# Mutating a minibinder against YhjD

The target is YhjD from Sporosarcina: MPFLPNEALPYMENYIYLPMLLTILERDRSILEKIPFKLKDPYLYLVDETMNAITVDLQKTAEYLRQHHMKVIRRSTDELFTEYLFLHNGYEDTRRYLNVRLRNRTEELLHQYLRKLERQSF

The starting binder is: VEELLEQFGMMLDWFEQAEENPAFYFRLLFGDDDDDDESPEDFLRSLGRLFRRFVRFFRRQLRRALAQ

This is the structural model for those sequences.
Amino acid sequence: MPFLPNEALPYMENYIYLPMLLTILERDRSILEKIPFKLKDPYLYLVDETMNAITVDLQKTAEYLRQHHMKVIRRSTDELFTEYLFLHNGYEDTRRYLNVRLRNRTEELLHQYLRKLERQSF
Amino acid sequence: VEELLEQFGMMLDWFEQAEENPAFYFRLLFGDDDDDDESPEDFLRSLGRLFRRFVRFFRRQLRRALAQ
């Protein structure tokens, strides 16, 4: 009997991380616009292209979750943990994430997107 | 079209979560021990910019999908 949970987990986690990463980058972009760099347009372009790539992946995530009838619901949050409910095939899977880990994962994802864009530039 | 509507719903869920507890999400995403600015006002402005960027993106993609 085939199981889907392991291959689905990255998509469910993208639901959590990609909106957070977009929010981080939007603030970073606004800060970059205020700094009087001589040549700041290339930096803004890089941020914009990174946000575009993330948005494409969010669309792929939305399609996957919809097609497989999966949902991610934020249940609760406190100083240390945020709890999410993963719905899949009538099953409920509750997962708790350390808040520090959530932030560290967004930074790791940003590095991955920057590496992808670097390769595409050539 | 259906995946675009699902994407829009996912981002609305995020905006609602972040607006309900902006101090928590500001600390989660931008906080450290040396951060002098603990006000979520800048976070909410960034959230508003992201919302407007996403609405423009969504409208553009929706028009493309319906033209096909």

All structures and binding outcomes here are predictions from computer-built interfaces, not measurements.

## 1. What does E20Q do?

Binder E20, in helix 1, has no steady contact with the target. Even so, E20Q comes out far behind the starting design, our baseline, in the prediction. The model cannot place the variant confidently, and the contacts do not explain why.

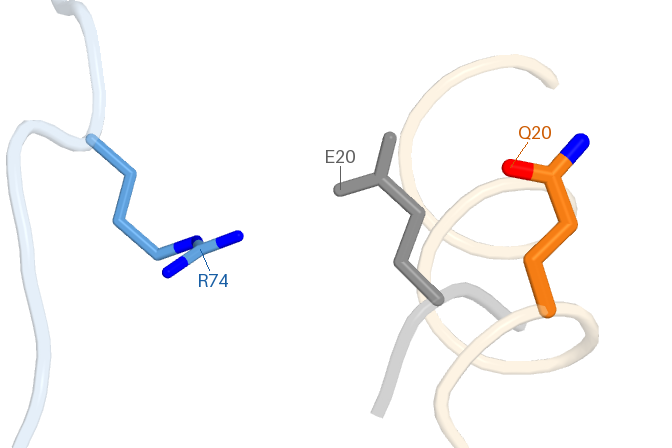
E20Q near target R74, with the old side chain gray, the new one orange and target residues blue. These views use one predicted model apiece and draw its polar contacts as dashes; a bond that most other predictions lack is treated as absent in the text.

## 2. How does W14K fare?

W14, in the binder's helix 1, rests against target P19, M20 and T23 and hydrogen-bonds to T23. With lysine, the design is much less likely to bind, by the model. No reliable pose emerges, perhaps because a charged chain cannot replace a broad ring on this largely nonpolar patch.

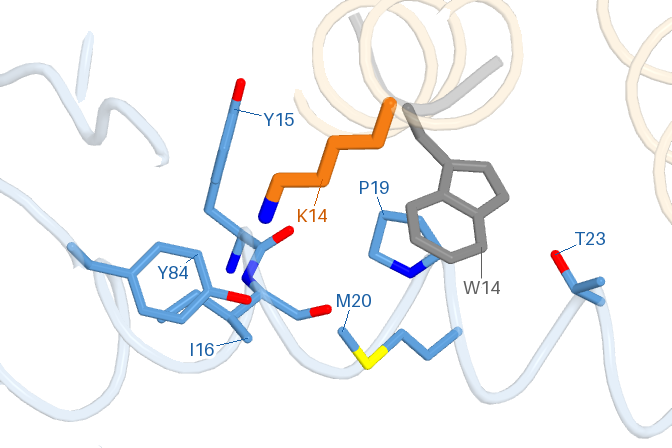
W14K with target Y15, P19, M20 and T23.

## 3. What about Y25L?

Binder Y25, in helix 2, hydrogen-bonds to target R74. The leucine variant falls far behind in the prediction and has no clear placement. Losing the hydroxyl, the aromatic ring or both may be responsible.

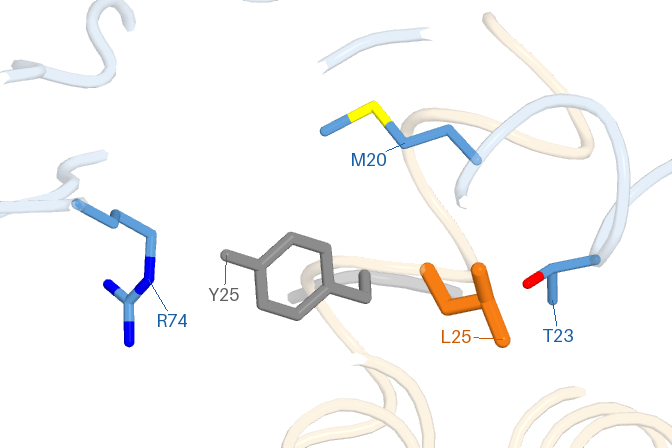
Y25L with target M20, T23 and R74.

## 4. What happens with Q7E?

Q7, in the binder's helix 1, touches target L58 and Q59 and hydrogen-bonds to the T55 backbone. Q7E is more likely to bind, by the model, and becomes the baseline. The glutamate lies further along the target helix, against A62, E63 and R66. Its salt bridge to R66 probably outweighs the like charge of E63.

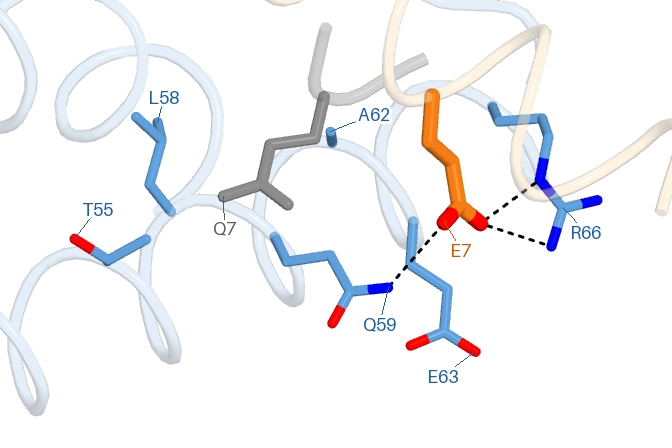
Q7E with target T55, Q59, A62, E63 and R66.

## 5. How do E6D, L28I, L29K and R53Y combine?

Binder E6 touches target R66. In helix 2, L28 meets target M20, N99 and R103, while L29 covers M20, T23 and I24. R53, in helix 3, forms salt bridges with target E26 and D48.

The prediction puts this variant far behind. The binder adopts another pose, with Y53 against target Y43, L46, L114 and E118. Losing salt bridges and burying a lysine could both disfavor the original site, but the effects cannot be separated.

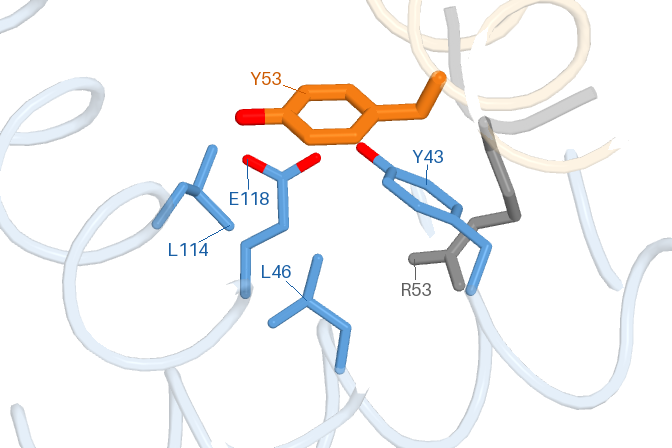
R53Y with target Y43, L46, L114 and E118.

## 6. What does L28H do alone?

Binder L28 nestles against target M20 and N99, its backbone hydrogen-bonding to R103. Histidine makes binding far less likely, by the model, and leaves the pose uncertain. A flat, polar ring probably fits poorly beside the methionine.

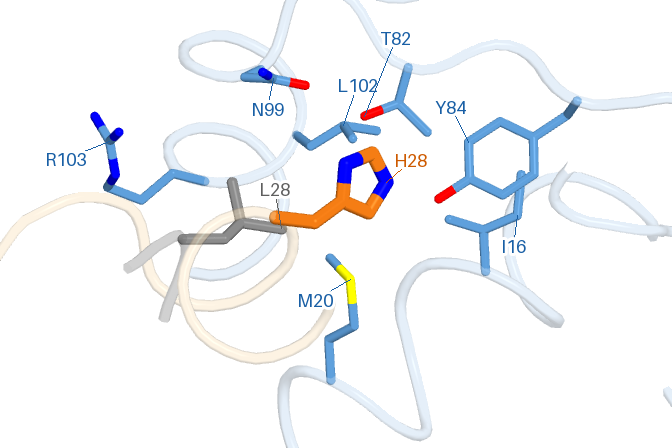
L28H with target M20, N99, L102 and R103.

## 7. How does F54Y fare?

F54, in the binder's helix 3, sits against target L22, T55 and L58. Tyrosine comes out far behind in the prediction, without a dependable pose. Its hydroxyl may find neither room nor a partner among the leucines.

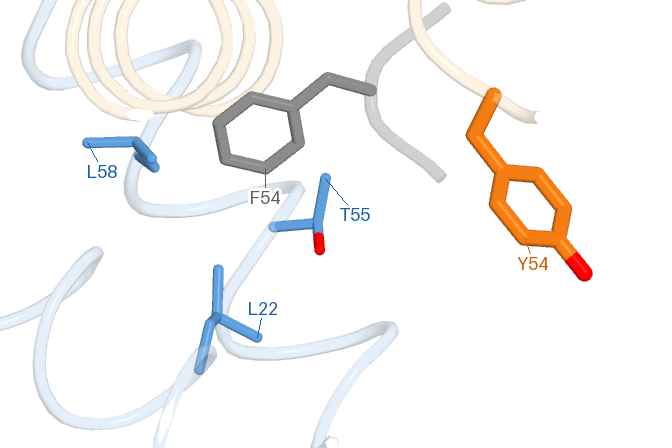
F54Y with target L22, T55 and L58.

## 8. And F54I?

F54I offers that same target patch a smaller, branched hydrophobe in place of phenylalanine. It too is much less likely to bind, by the model, and cannot be placed with confidence. Together, the two variants suggest that shape matters here as well as hydrophobicity.

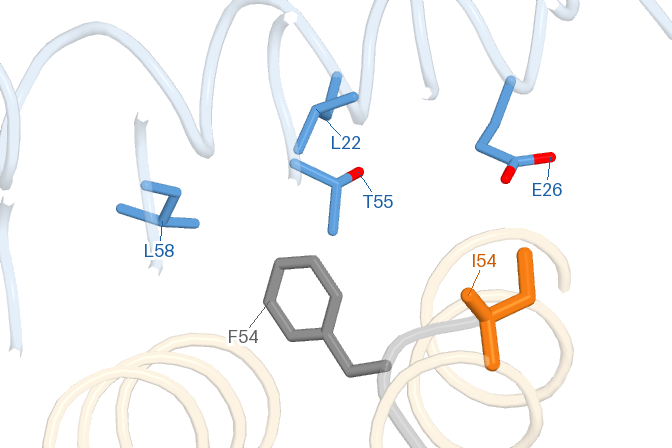
F54I with target L22, E26, T55 and L58.

## 9. What happens with F58Y?

Binder F58, also in helix 3, makes no lasting target contact. F58Y lands far behind in the prediction, with no settled pose. The contacts offer no explanation, though the hydroxyl might disturb the binder's own packing.

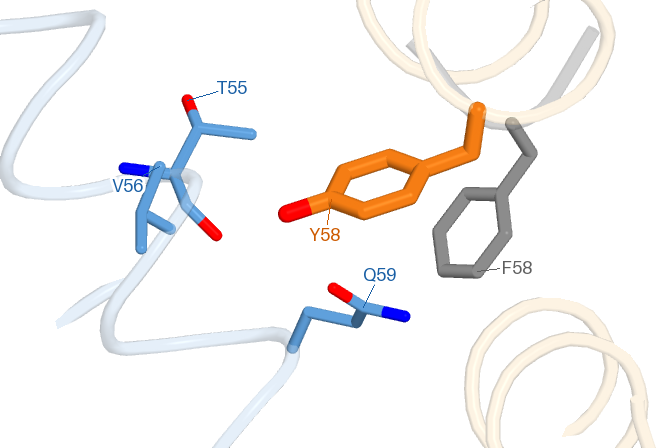
F58Y with target T55, V56 and Q59.

## 10. What about Q17D?

In the baseline, Q17 of the binder's helix 1 only grazes target R74. Aspartate comes out ahead in the prediction, so Q17D is kept. D17 forms a salt bridge with R74, and binder N21 and F24 also gain contact with that arginine. Charge pairing is the likely benefit.

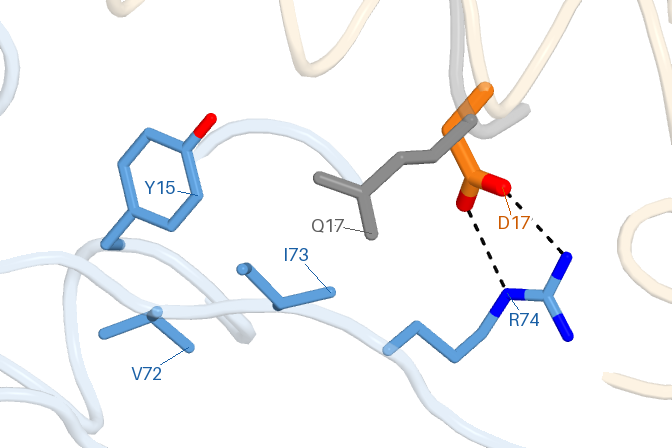
Q17D with target Y15, V72, I73 and R74.

## 11. What does N21D do?

N21, in the loop after the binder's helix 1, now hydrogen-bonds to target R74. N21D is about as likely to bind as the baseline, by the model, and is not kept. D21 does form a salt bridge with R74, but this may add little over the hydrogen bond it replaces.

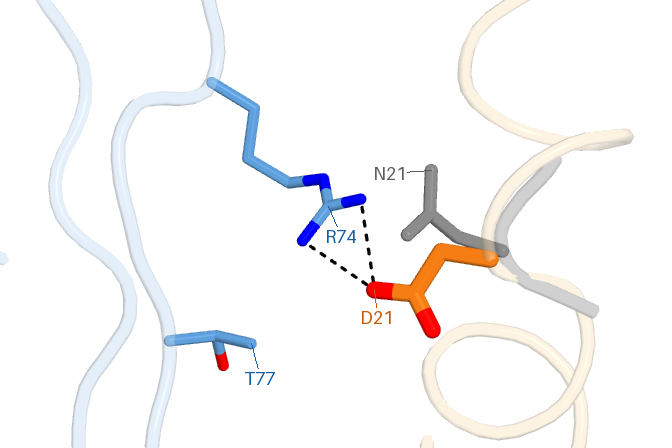
N21D with target R74 and T77.

## 12. How does W14R fare?

Binder W14 now lies on target P19 and M20, with a backbone hydrogen bond to Y15. Arginine drops the design far behind in the prediction and yields no trustworthy pose. As with lysine, a positive side chain seems a poor substitute for the ring.

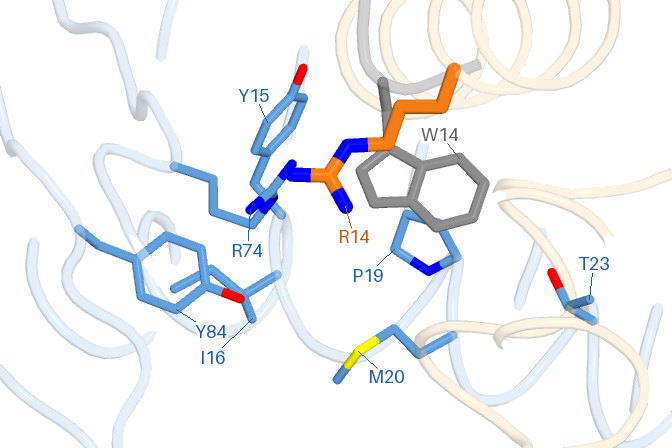
W14R with target Y15, P19, M20 and T23.

## 13. What do L4H, N21G, L29M and F30Y do together?

Binder L4 brushes target Q59, and N21 hydrogen-bonds to R74. L29 touches target M20 and I24, while F30 covers T23, I24 and R27.

This combination is far less likely to bind, by the model, and its position is unresolved. Altered helix 2 packing or the lost hydrogen bond could contribute, but no mutation is isolated.

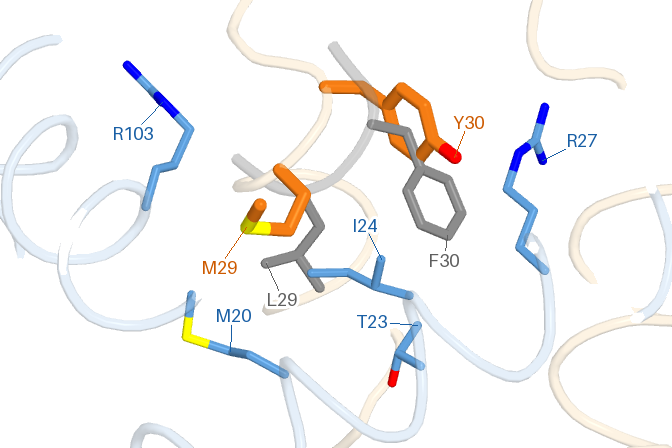
L29M and F30Y with target M20, T23, I24 and R27.

## 14. What about E6N, L28N, D42G and F43V?

Binder E6 touches target R66, and L28 meets N99, L102 and R103. In helix 3, D42 forms a salt bridge with target R27, and F43 rests on T23.

The variant ends up far behind in the prediction, with no convincing pose. A polar residue at 28 echoes L28H, though the lost charges, smaller valine or helix-loosening glycine could also matter.

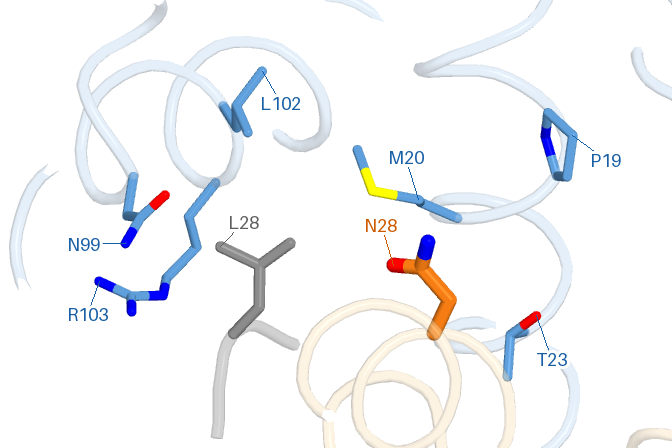
L28N with target M20, N99, L102 and R103.

## 15. How do E7Q, W14F, D42E and F57Q combine?

Binder E7 and D42 pair with target R66 and R27, respectively. W14 covers target P19 and M20, and F57, in helix 3, spans T55, V56 and Q59.

By the model, this variant is less likely to bind. F14 keeps the packing on P19 and M20, but Q7 and E42 lack the salt bridges, and Q57 only skims T55. Undoing Q7E plausibly accounts for part of the loss.

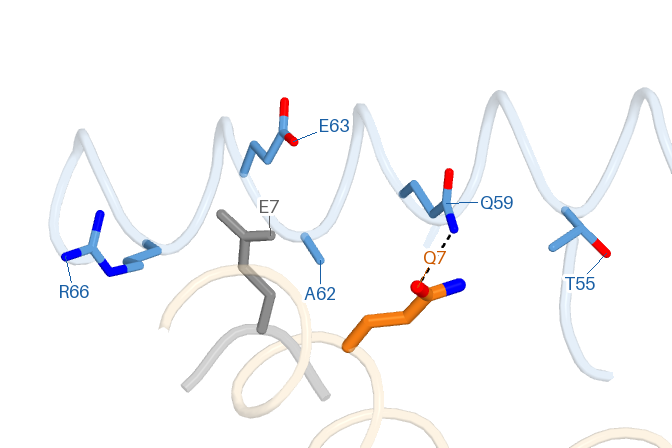
E7Q with target Q59, A62, E63 and R66.

## 16. What happens with E3Y, Y25D, F54W and F57N?

Binder E3 touches target R66, and Y25 now touches M20. F54 and F57 together cover target L22, T55, V56, L58 and Q59.

The prediction leaves this set far behind, unable to settle on a pose. Positions 25 and 54 have already proved sensitive, so either is a suspect, but the other mutations may share the blame.

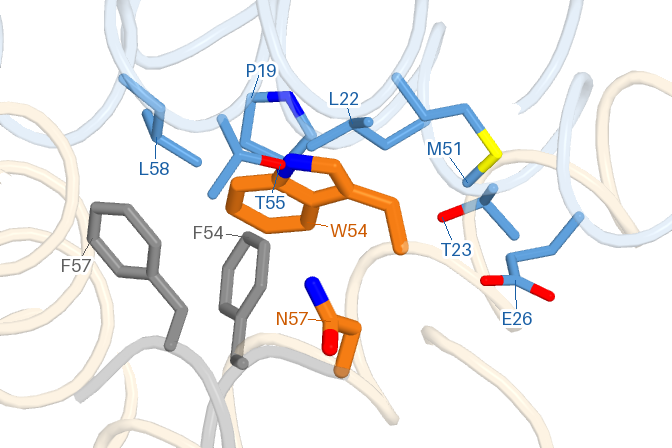
F54W and F57N with target L22, T55 and L58.

## 17. What does M11I do?

M11, in the binder's helix 1, leans on target L58. Isoleucine makes the design more likely to bind, by the model, and joins the baseline. I11 touches both L58 and A62, suggesting a snugger fit for the branched chain. Binder R53 also gains hydrogen bonds to target N52 and the D48 backbone while losing its E26 salt bridge, so the benefit may not be purely local.

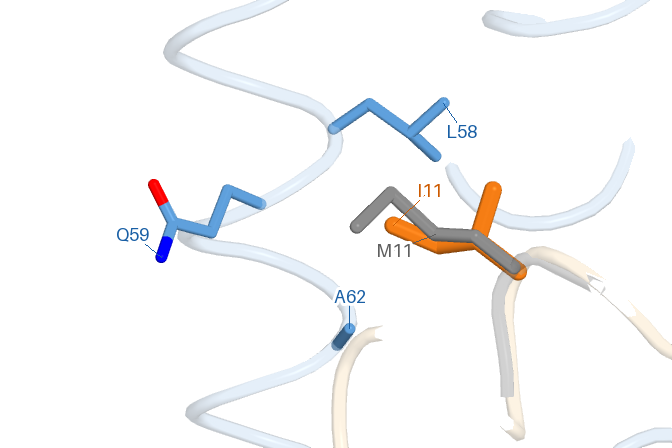
M11I with target L58, Q59 and A62.

## 18. How do F24D, D33S, D42E and S46T fare?

F24, in the binder's helix 2, lies against target R74, T77 and T82, while loop residue D33 has no steady partner. D42 and S46, in helix 3, both meet target R27, the aspartate through a salt bridge.

This variant comes out ahead in the prediction, and the whole set is kept. D24 forms a salt bridge with target R74, and T46 reaches T23, E26 and R27. S33 and E42 make no steady contact. D24 and T46 look like the contributors, but neither is tested alone.

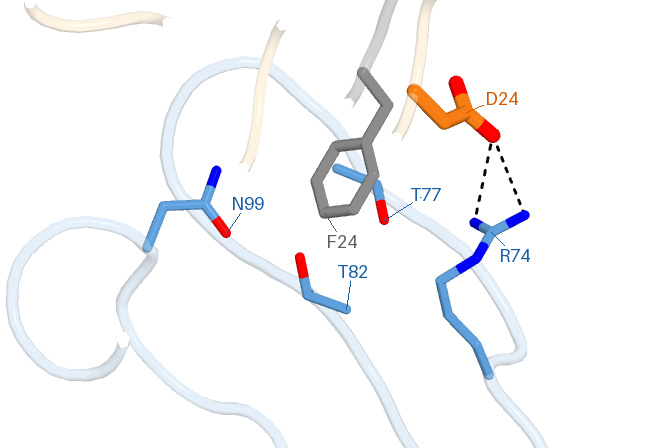
F24D with target R74, T77, T82 and N99.

## What does YhjD want from a binder?

The best design carries Q7E, M11I, Q17D, F24D, D33S, D42E and S46T. It has a confidently modelled interface and comes out far ahead of the start in the prediction.

Its sequence is: VEELLEEFGMILDWFEDAEENPADYFRLLFGDSDDDDESPEEFLRTLGRLFRRFVRFFRRQLRRALAQ

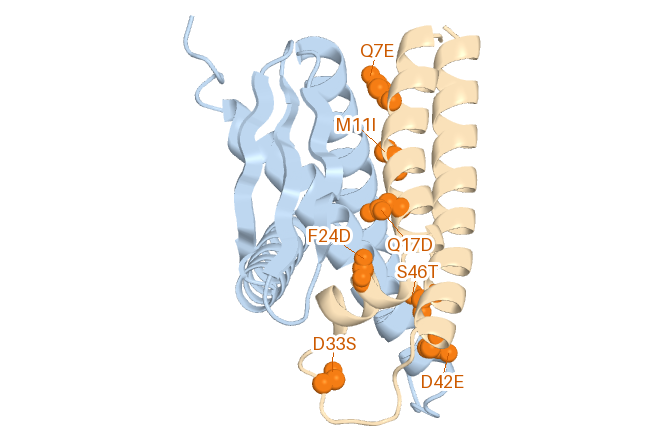
The final complex, with the target pale blue, the binder pale orange and changed side chains as orange spheres.

The predictions favor acids facing the target's arginines. Binder E7 with R66 and D17 with R74 have support from single mutations. In the final model, binder D24 also pairs with R74, D32 with R103 and E38 with R27, while binder R53 meets the target's acidic E26 and D48.

They also favor well-fitted nonpolar side chains along the target's helices: isoleucine at binder position 11 against L58 and A62, an aromatic ring at 14 over P19, leucine at 28 beside M20, and phenylalanine at 54 by T55. Binder L29, L50 and F57 extend that packing, and tyrosine is preferred to leucine at 25.

The predictions argue against positive charge at binder position 14, polar residues at 28, and reshaping F54. Binder E20 and F58 are also best left alone, since even conservative mutations there fare badly in the model despite the lack of steady target contact.